# Reading the interface of a minibinder against a bacterial regulatory protein

The target is a regulatory protein from Gammaproteobacteria, or possibly one domain of it.

Target sequence: MLDPADFPNAIAFAFEAVGGIGAAAKVCDRSYQALNKWRQAACLPRTDYTGETQYAVLLATEAKHKGNGFEPTWLLSASSPHRVAA

Starting minibinder: QSPREDMAMVVKIELILMLKGKGMSAKEIISLLEIYKEIVKRRPHFVHSLLNFISYVAEENPKFDKDLEKLKKKFKEDLADIIAAQ

All structures and mutation effects here are computed predictions, not measurements.

## Helices 1 and 3 along the target's Y32 to Q40 stretch

Trial 1 examines target binding for Y56H, and the prediction is a large loss relative to the starting design, which remains the current lead. On the binder's helix 3, Y56 rests against the target's Y32 and hydrogen bonds to its Q33. Histidine is also aromatic, but it is shorter and more polar, so it may be a poor substitute here. The variant cannot be placed on the target with confidence, leaving no new contacts to check that idea against.

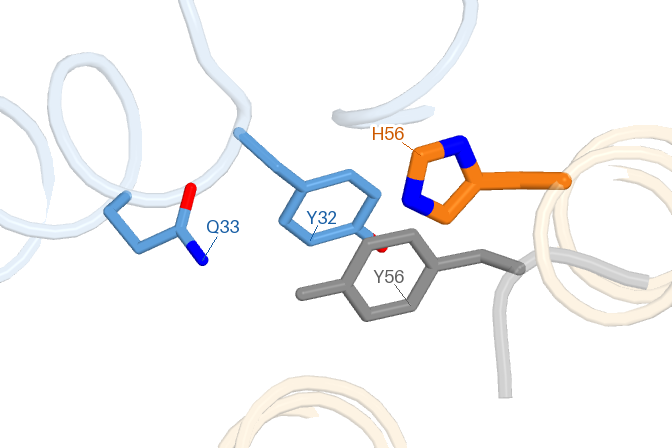
Y56H beside the target's Y32 and Q33, with the old side chain in gray, the new one in orange and target residues in blue. Each close-up shows one of several predicted models, with close polar atoms joined by dashes; some don't hold up in repeat predictions, and the text doesn't count them.

In trial 2, swap in L15D and the design ends up a far stronger predicted binder. L15, on helix 1, lies against the target's Q40, whereas aspartate hydrogen bonds to the target's N36. Elsewhere, the binder's R4 loses a hydrogen bond to the backbone of target F7. The target surface here offers two amides and the positive R39, which plausibly suit a small carboxylate better than a hydrocarbon side chain. The L15D variant becomes the current lead.

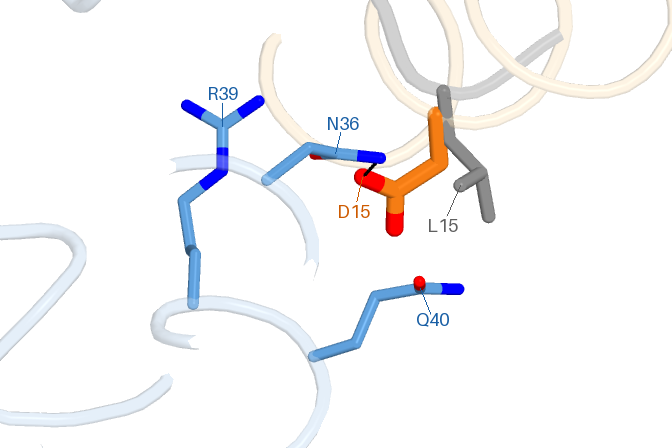
L15D with the target's N36, R39 and Q40.

In trial 3, the modelled interaction between the target and the Y56I variant suffers badly. Isoleucine touches the target's G22 and Y32 but cannot make tyrosine's hydrogen bond to Q33. The binder's M18 also loses its backbone hydrogen bond to target Q33, and its F53 loses contact with target Y32. Isoleucine branches close to the backbone, and that shape may disturb how its neighbors sit. Y56 stays.

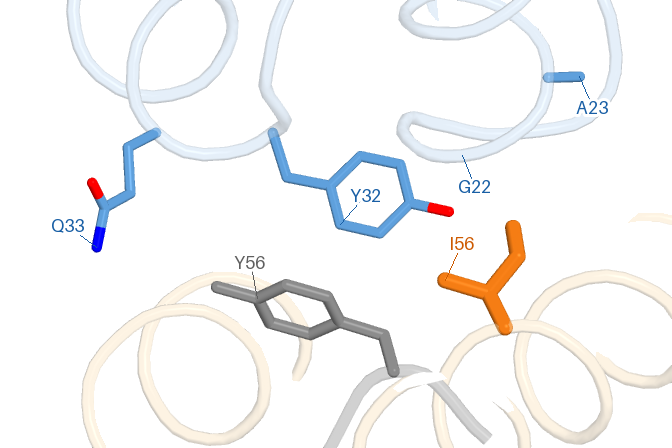
Y56I with the target's G22, A23, Y32 and Q33.

If the binder takes on M18I, as in trial 4, its engagement with the target is expected to be greatly enhanced. M18, on helix 1, contacts the target's I21, Y32 and N36 and makes a backbone hydrogen bond to Q33. Isoleucine gives up I21 and that bond, settling against Y32, Q33 and N36, while the binder's D15 gains contact with target Q40. A compact hydrophobic side chain may let this part of helix 1 seat more snugly. M18I joins L15D in the current lead.

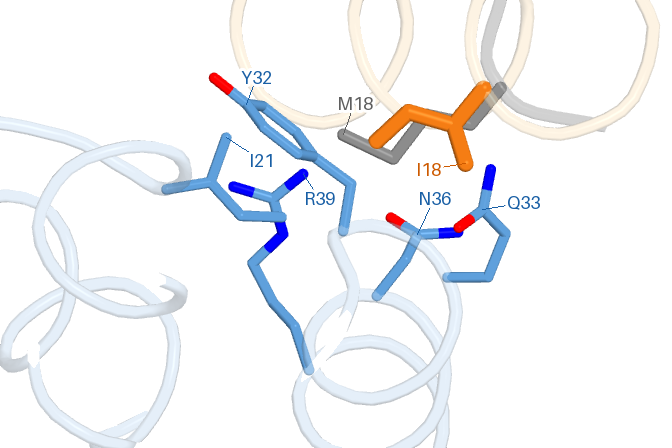
M18I among the target's I21, Y32, Q33, N36 and R39.

With L19T in trial 5, the binder is predicted to bind the target more avidly. L19 sits on helix 1 at the edge of the interface, just grazing the target's N36 and Q40, and threonine grazes only N36. Farther off, the binder's R4 gains contact with target F7 and a hydrogen bond to the backbone of P8. A contact between binder V11 and target P8 disappears, as does a salt bridge between binder D15 and target R39.

A smaller, polar residue may suit this amide-lined edge, but these mixed changes do not clearly explain the gain. The current lead now carries L15D+M18I+L19T.

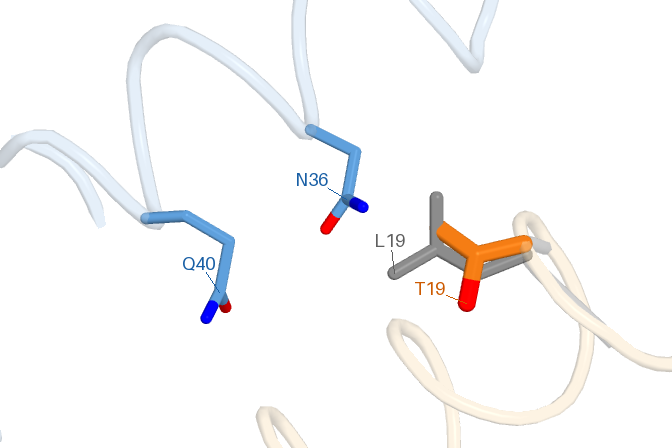
L19T near the target's N36 and Q40.

## Around the target's Y32

Trial 6 looks at binding for N52D, and the computed result is parity with the current lead. Asparagine and aspartate at this helix 3 position both only brush the target's Y32. They are similar in size, and the added negative charge apparently has little to interact with across the interface. N52 is retained.

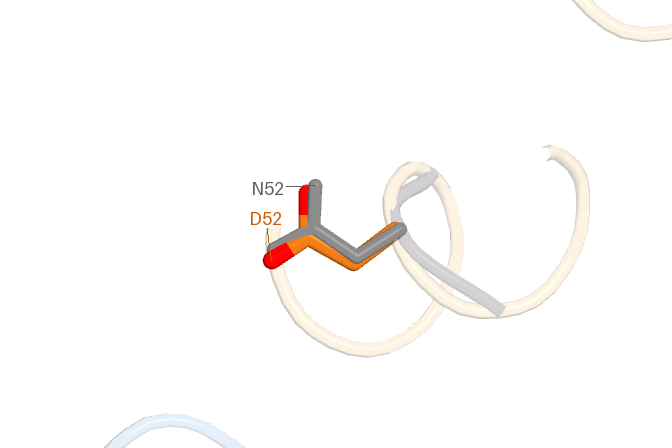
N52D, with no target residue near enough to be drawn.

Swap in I18W for trial 7 and the design comes out a much weaker binder in the prediction. Where isoleucine meets the target's Y32, Q33 and N36, tryptophan meets only Y32. The effects reach helix 3: the binder's F53 loses target I21, and its Y56 gains contact with target G22 but loses the hydrogen bond to Q33. The large indole probably does not fit the space that isoleucine fills, a reminder that more hydrophobic surface helps only where there is room for it. I18 stays.

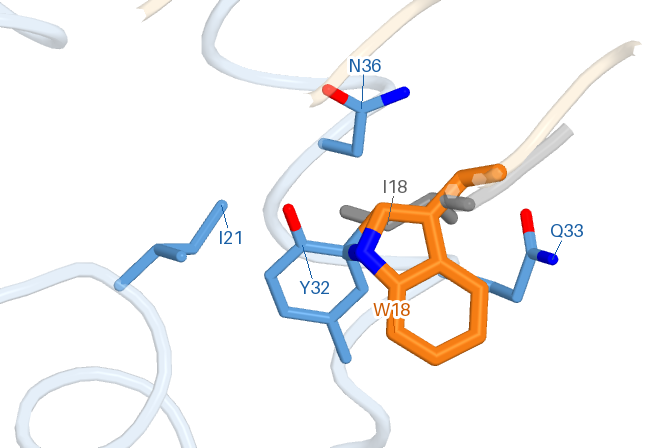
I18W with the target's I21, Y32, Q33 and N36.

In trial 8, the predicted interaction between the target and the Y56M variant is essentially unaffected. Methionine lies against the target's G22 and Y32, without the hydrogen bond to Q33. The binder's F53 loses contact with target Y32, but its E60 now touches that ring and hydrogen bonds to the residue. These new contacts, which do not appear with Y56I, may offset the losses. With no clear gain, the current lead keeps Y56.

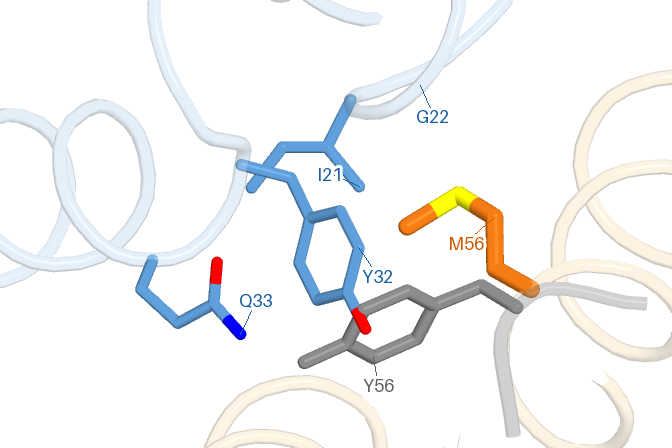
Y56M with the target's I21, G22, Y32 and Q33.

## The middle of helix 1

Should the binder take on D15P, as in trial 9, its engagement with the target is predicted to be severely impaired. Proline still touches the target's N36 and Q40, but aspartate's hydrogen bond to N36 is gone. The binder's R4 loses its contact with target F7 and its bond to the P8 backbone, and binder F53 loses target I21, although binder V11 gains target P8. Proline has no backbone NH to donate within a helix, so distortion of helix 1 could explain these distant changes. D15 stays.

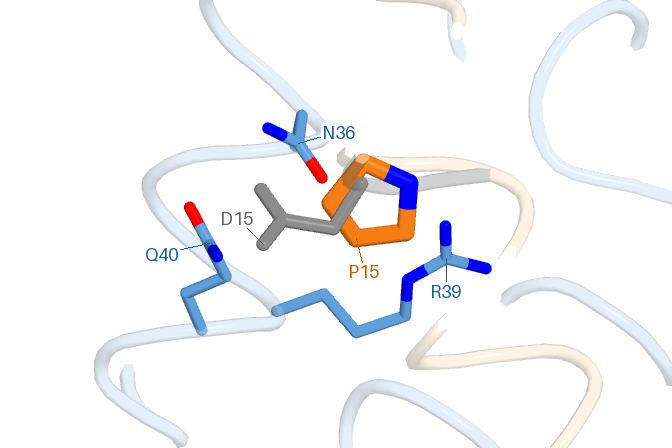
D15P with the target's N36, R39 and Q40.

With E14Y in trial 10, the binder is expected to bind far less avidly. E14 lies along the target's R39 and forms a salt bridge with it, while sitting close to the like-charged target E16. Tyrosine hydrogen bonds to E16 and touches E16, I21 and R39, but it cannot form the salt bridge. The binder's R4, V11 and F53 change contacts as they do with D15P, and its D15 gains a hydrogen bond to target Q40.

The new contacts look attractive, yet they apparently cannot replace the charge pairing with the target's R39. The current lead keeps E14.

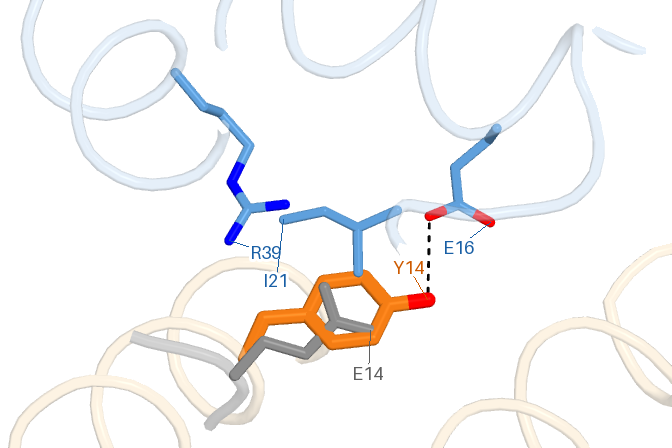
E14Y with the target's E16, I21 and R39.

## Helix 3 and the loop before it

Trial 11 examines binding for Y56L, and the modelled result is on a par with the current lead. Leucine keeps contact with the target's Y32 and gives up the hydrogen bond to Q33. As with methionine, the binder's F53 leaves target Y32 while its E60 gains contact and a hydrogen bond there. The bond to Q33 therefore seems replaceable. Leucine and methionine are both hydrophobic and unbranched at the beta carbon, which may set them apart from histidine and isoleucine, though those are tested in earlier leads. Y56 is retained.

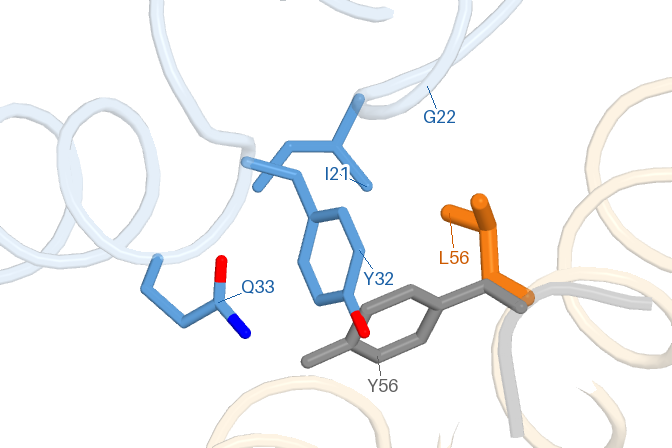
Y56L with the target's I21, G22, Y32 and Q33.

Swap in H45S for trial 12 and the design is predicted to bind much like the current lead. H45, in the binder's loop, makes only glancing contact with the target's M1, and serine does the same with the target's L2. Neither side chain seems to contribute much to the interface, and the mutation is not carried forward.

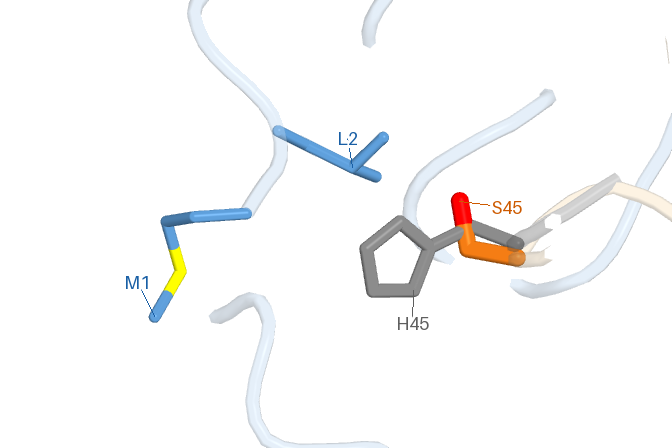
H45S near the target's M1 and L2.

## Along helix 1, and outside the interface on helix 4

In trial 13, the computed interaction between the target and the V11S variant is about unchanged. Serine, like valine, sits on helix 1 against the target's R39. The binder's H45 gains contact and a hydrogen bond with target E16, and binder E14 is no longer close to that like charge. In exchange, binder R4 loses contact with target F7, and binder F46 with target L2. The gains and losses may roughly cancel. V11 stays.

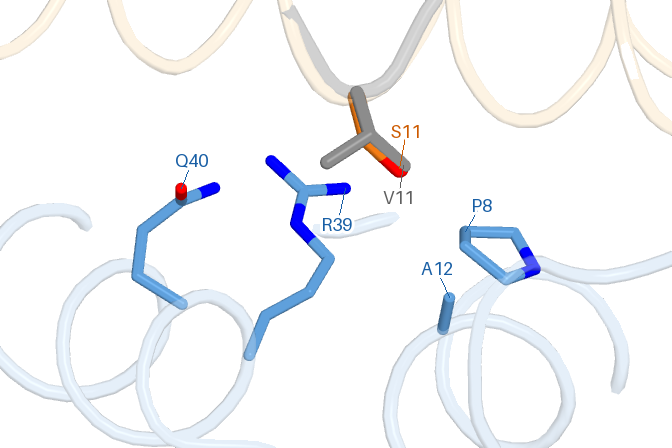
V11S with the target's P8, A12, R39 and Q40.

If the binder takes on F75M, in trial 14, its engagement with the target is expected to be preserved. Position 75 is on helix 4, and neither phenylalanine nor methionine has any consistent contact with the target. Exchanging hydrophobic residues there plausibly leaves the binding face alone, though the result says little about the binder's own stability. F75 is retained.

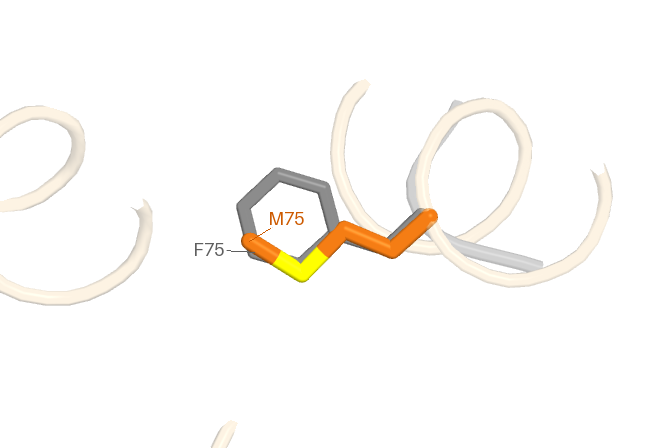
F75M, with no target residue close enough to be shown.

With E14R in trial 15, the binder is predicted to hold the target far less avidly. The mutation replaces the glutamate that pairs with the target's R39 with another positive charge, and no reliable bound arrangement emerges. Arginine might seem a good partner for the target's nearby E16, but it may instead be repelled by R39. Together with E14Y, this suggests that keeping the salt bridge matters more than relieving the repulsion from E16. E14 stays.

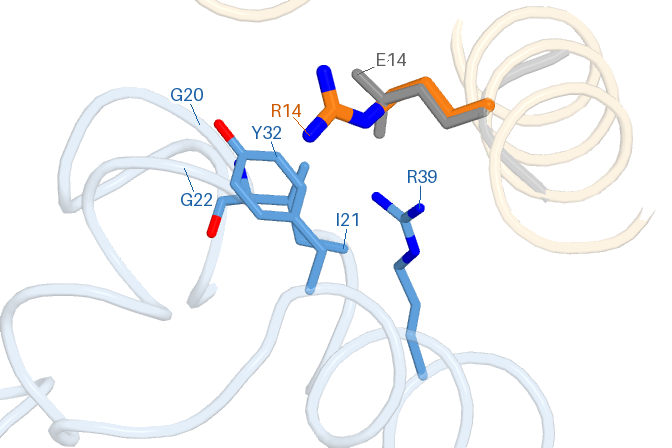
E14R, laid onto the earlier design's pose, with the target's G20, I21, G22, Y32 and R39.

Trial 16 tests binding for R4I, and the prediction is parity with the current lead. Near the start of helix 1, R4 hydrogen bonds to the backbone of the target's A5, F7 and P8 and leans on D6 and F7. Isoleucine makes none of those bonds but touches D6, F7 and P8, while the binder's M7 loses contact with target D6. Hydrogen bonds at the rim of an interface compete with water, which may be why nonpolar contact serves about as well. R4 is retained.

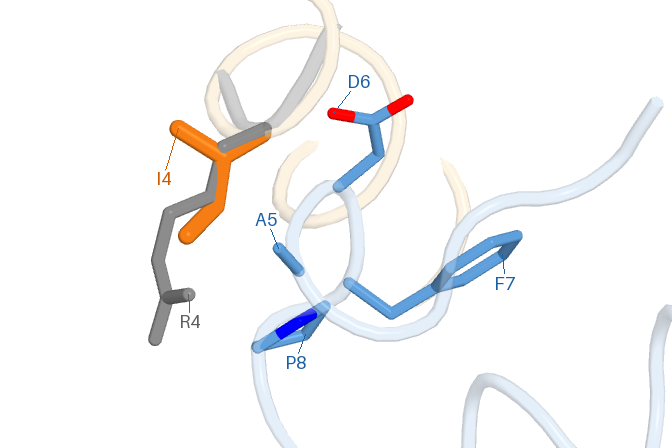
R4I with the target's A5, D6, F7 and P8.

In trial 17, swap in M7I and the modelled binding ends up about level with the current lead. Both side chains reach from helix 1 to the target's D6 and F7. The binder's V11 gains target P8, its R4 loses contact with target F7 and the bond to the P8 backbone, and its E14 is no longer near target E16. This end of the interface appears to tolerate such rearrangements. M7 stays.

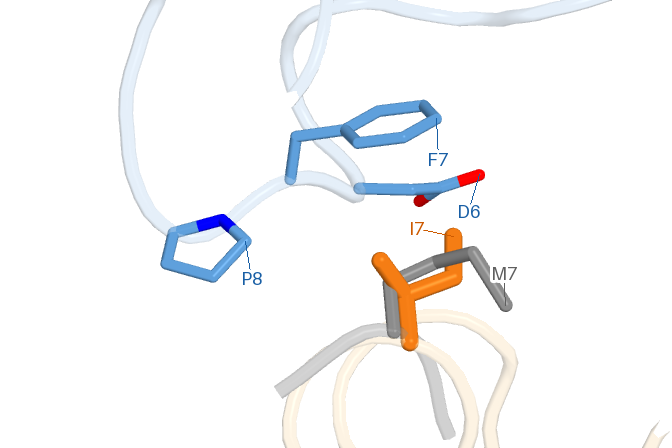
M7I with the target's D6, F7 and P8.

## The whole interface

The highest-ranked design in the series is L15D+M18I+L19T, which is predicted to bind far better than the starting design and has a confidently modelled interface.

Final sequence: QSPREDMAMVVKIEDILITKGKGMSAKEIISLLEIYKEIVKRRPHFVHSLLNFISYVAEENPKFDKDLEKLKKKFKEDLADIIAAQ

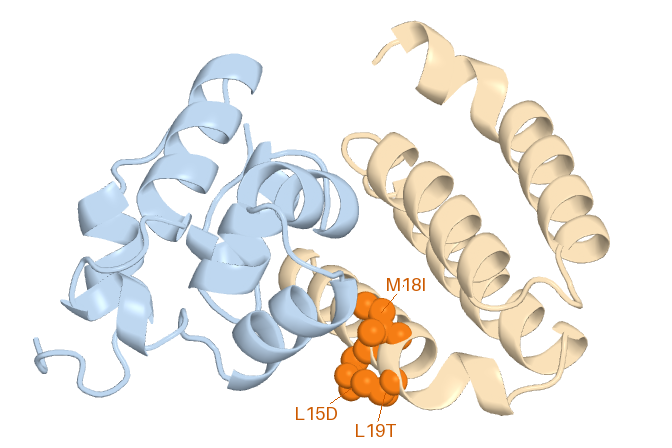
The whole final complex, with the target in pale blue, the binder in pale orange and the side chains that differ from the start as orange spheres.

The predictions favor a binder whose helix 1 matches the target's Y32 to Q40 stretch in both charge and shape. That means glutamate at position 14 to pair with target R39, aspartate at 15 to hydrogen bond to target N36, and a compact hydrophobic isoleucine at 18 against target Y32, Q33 and N36. Threonine is favored over leucine at 19, for less clear reasons.

On helix 3, they favor tyrosine, methionine or leucine at position 56, against the target's Y32. The binder's P3, F46, S49 and F53 also contact the target, but no trial varies them, so their importance is untested. Binder positions 4, 7, 11, 45, 52 and 75 each tolerate the one substitution tried.

The predictions argue against giving up the negative charge at binder position 14, and against leucine or proline at 15, methionine or bulky tryptophan at 18, and histidine or isoleucine at 56.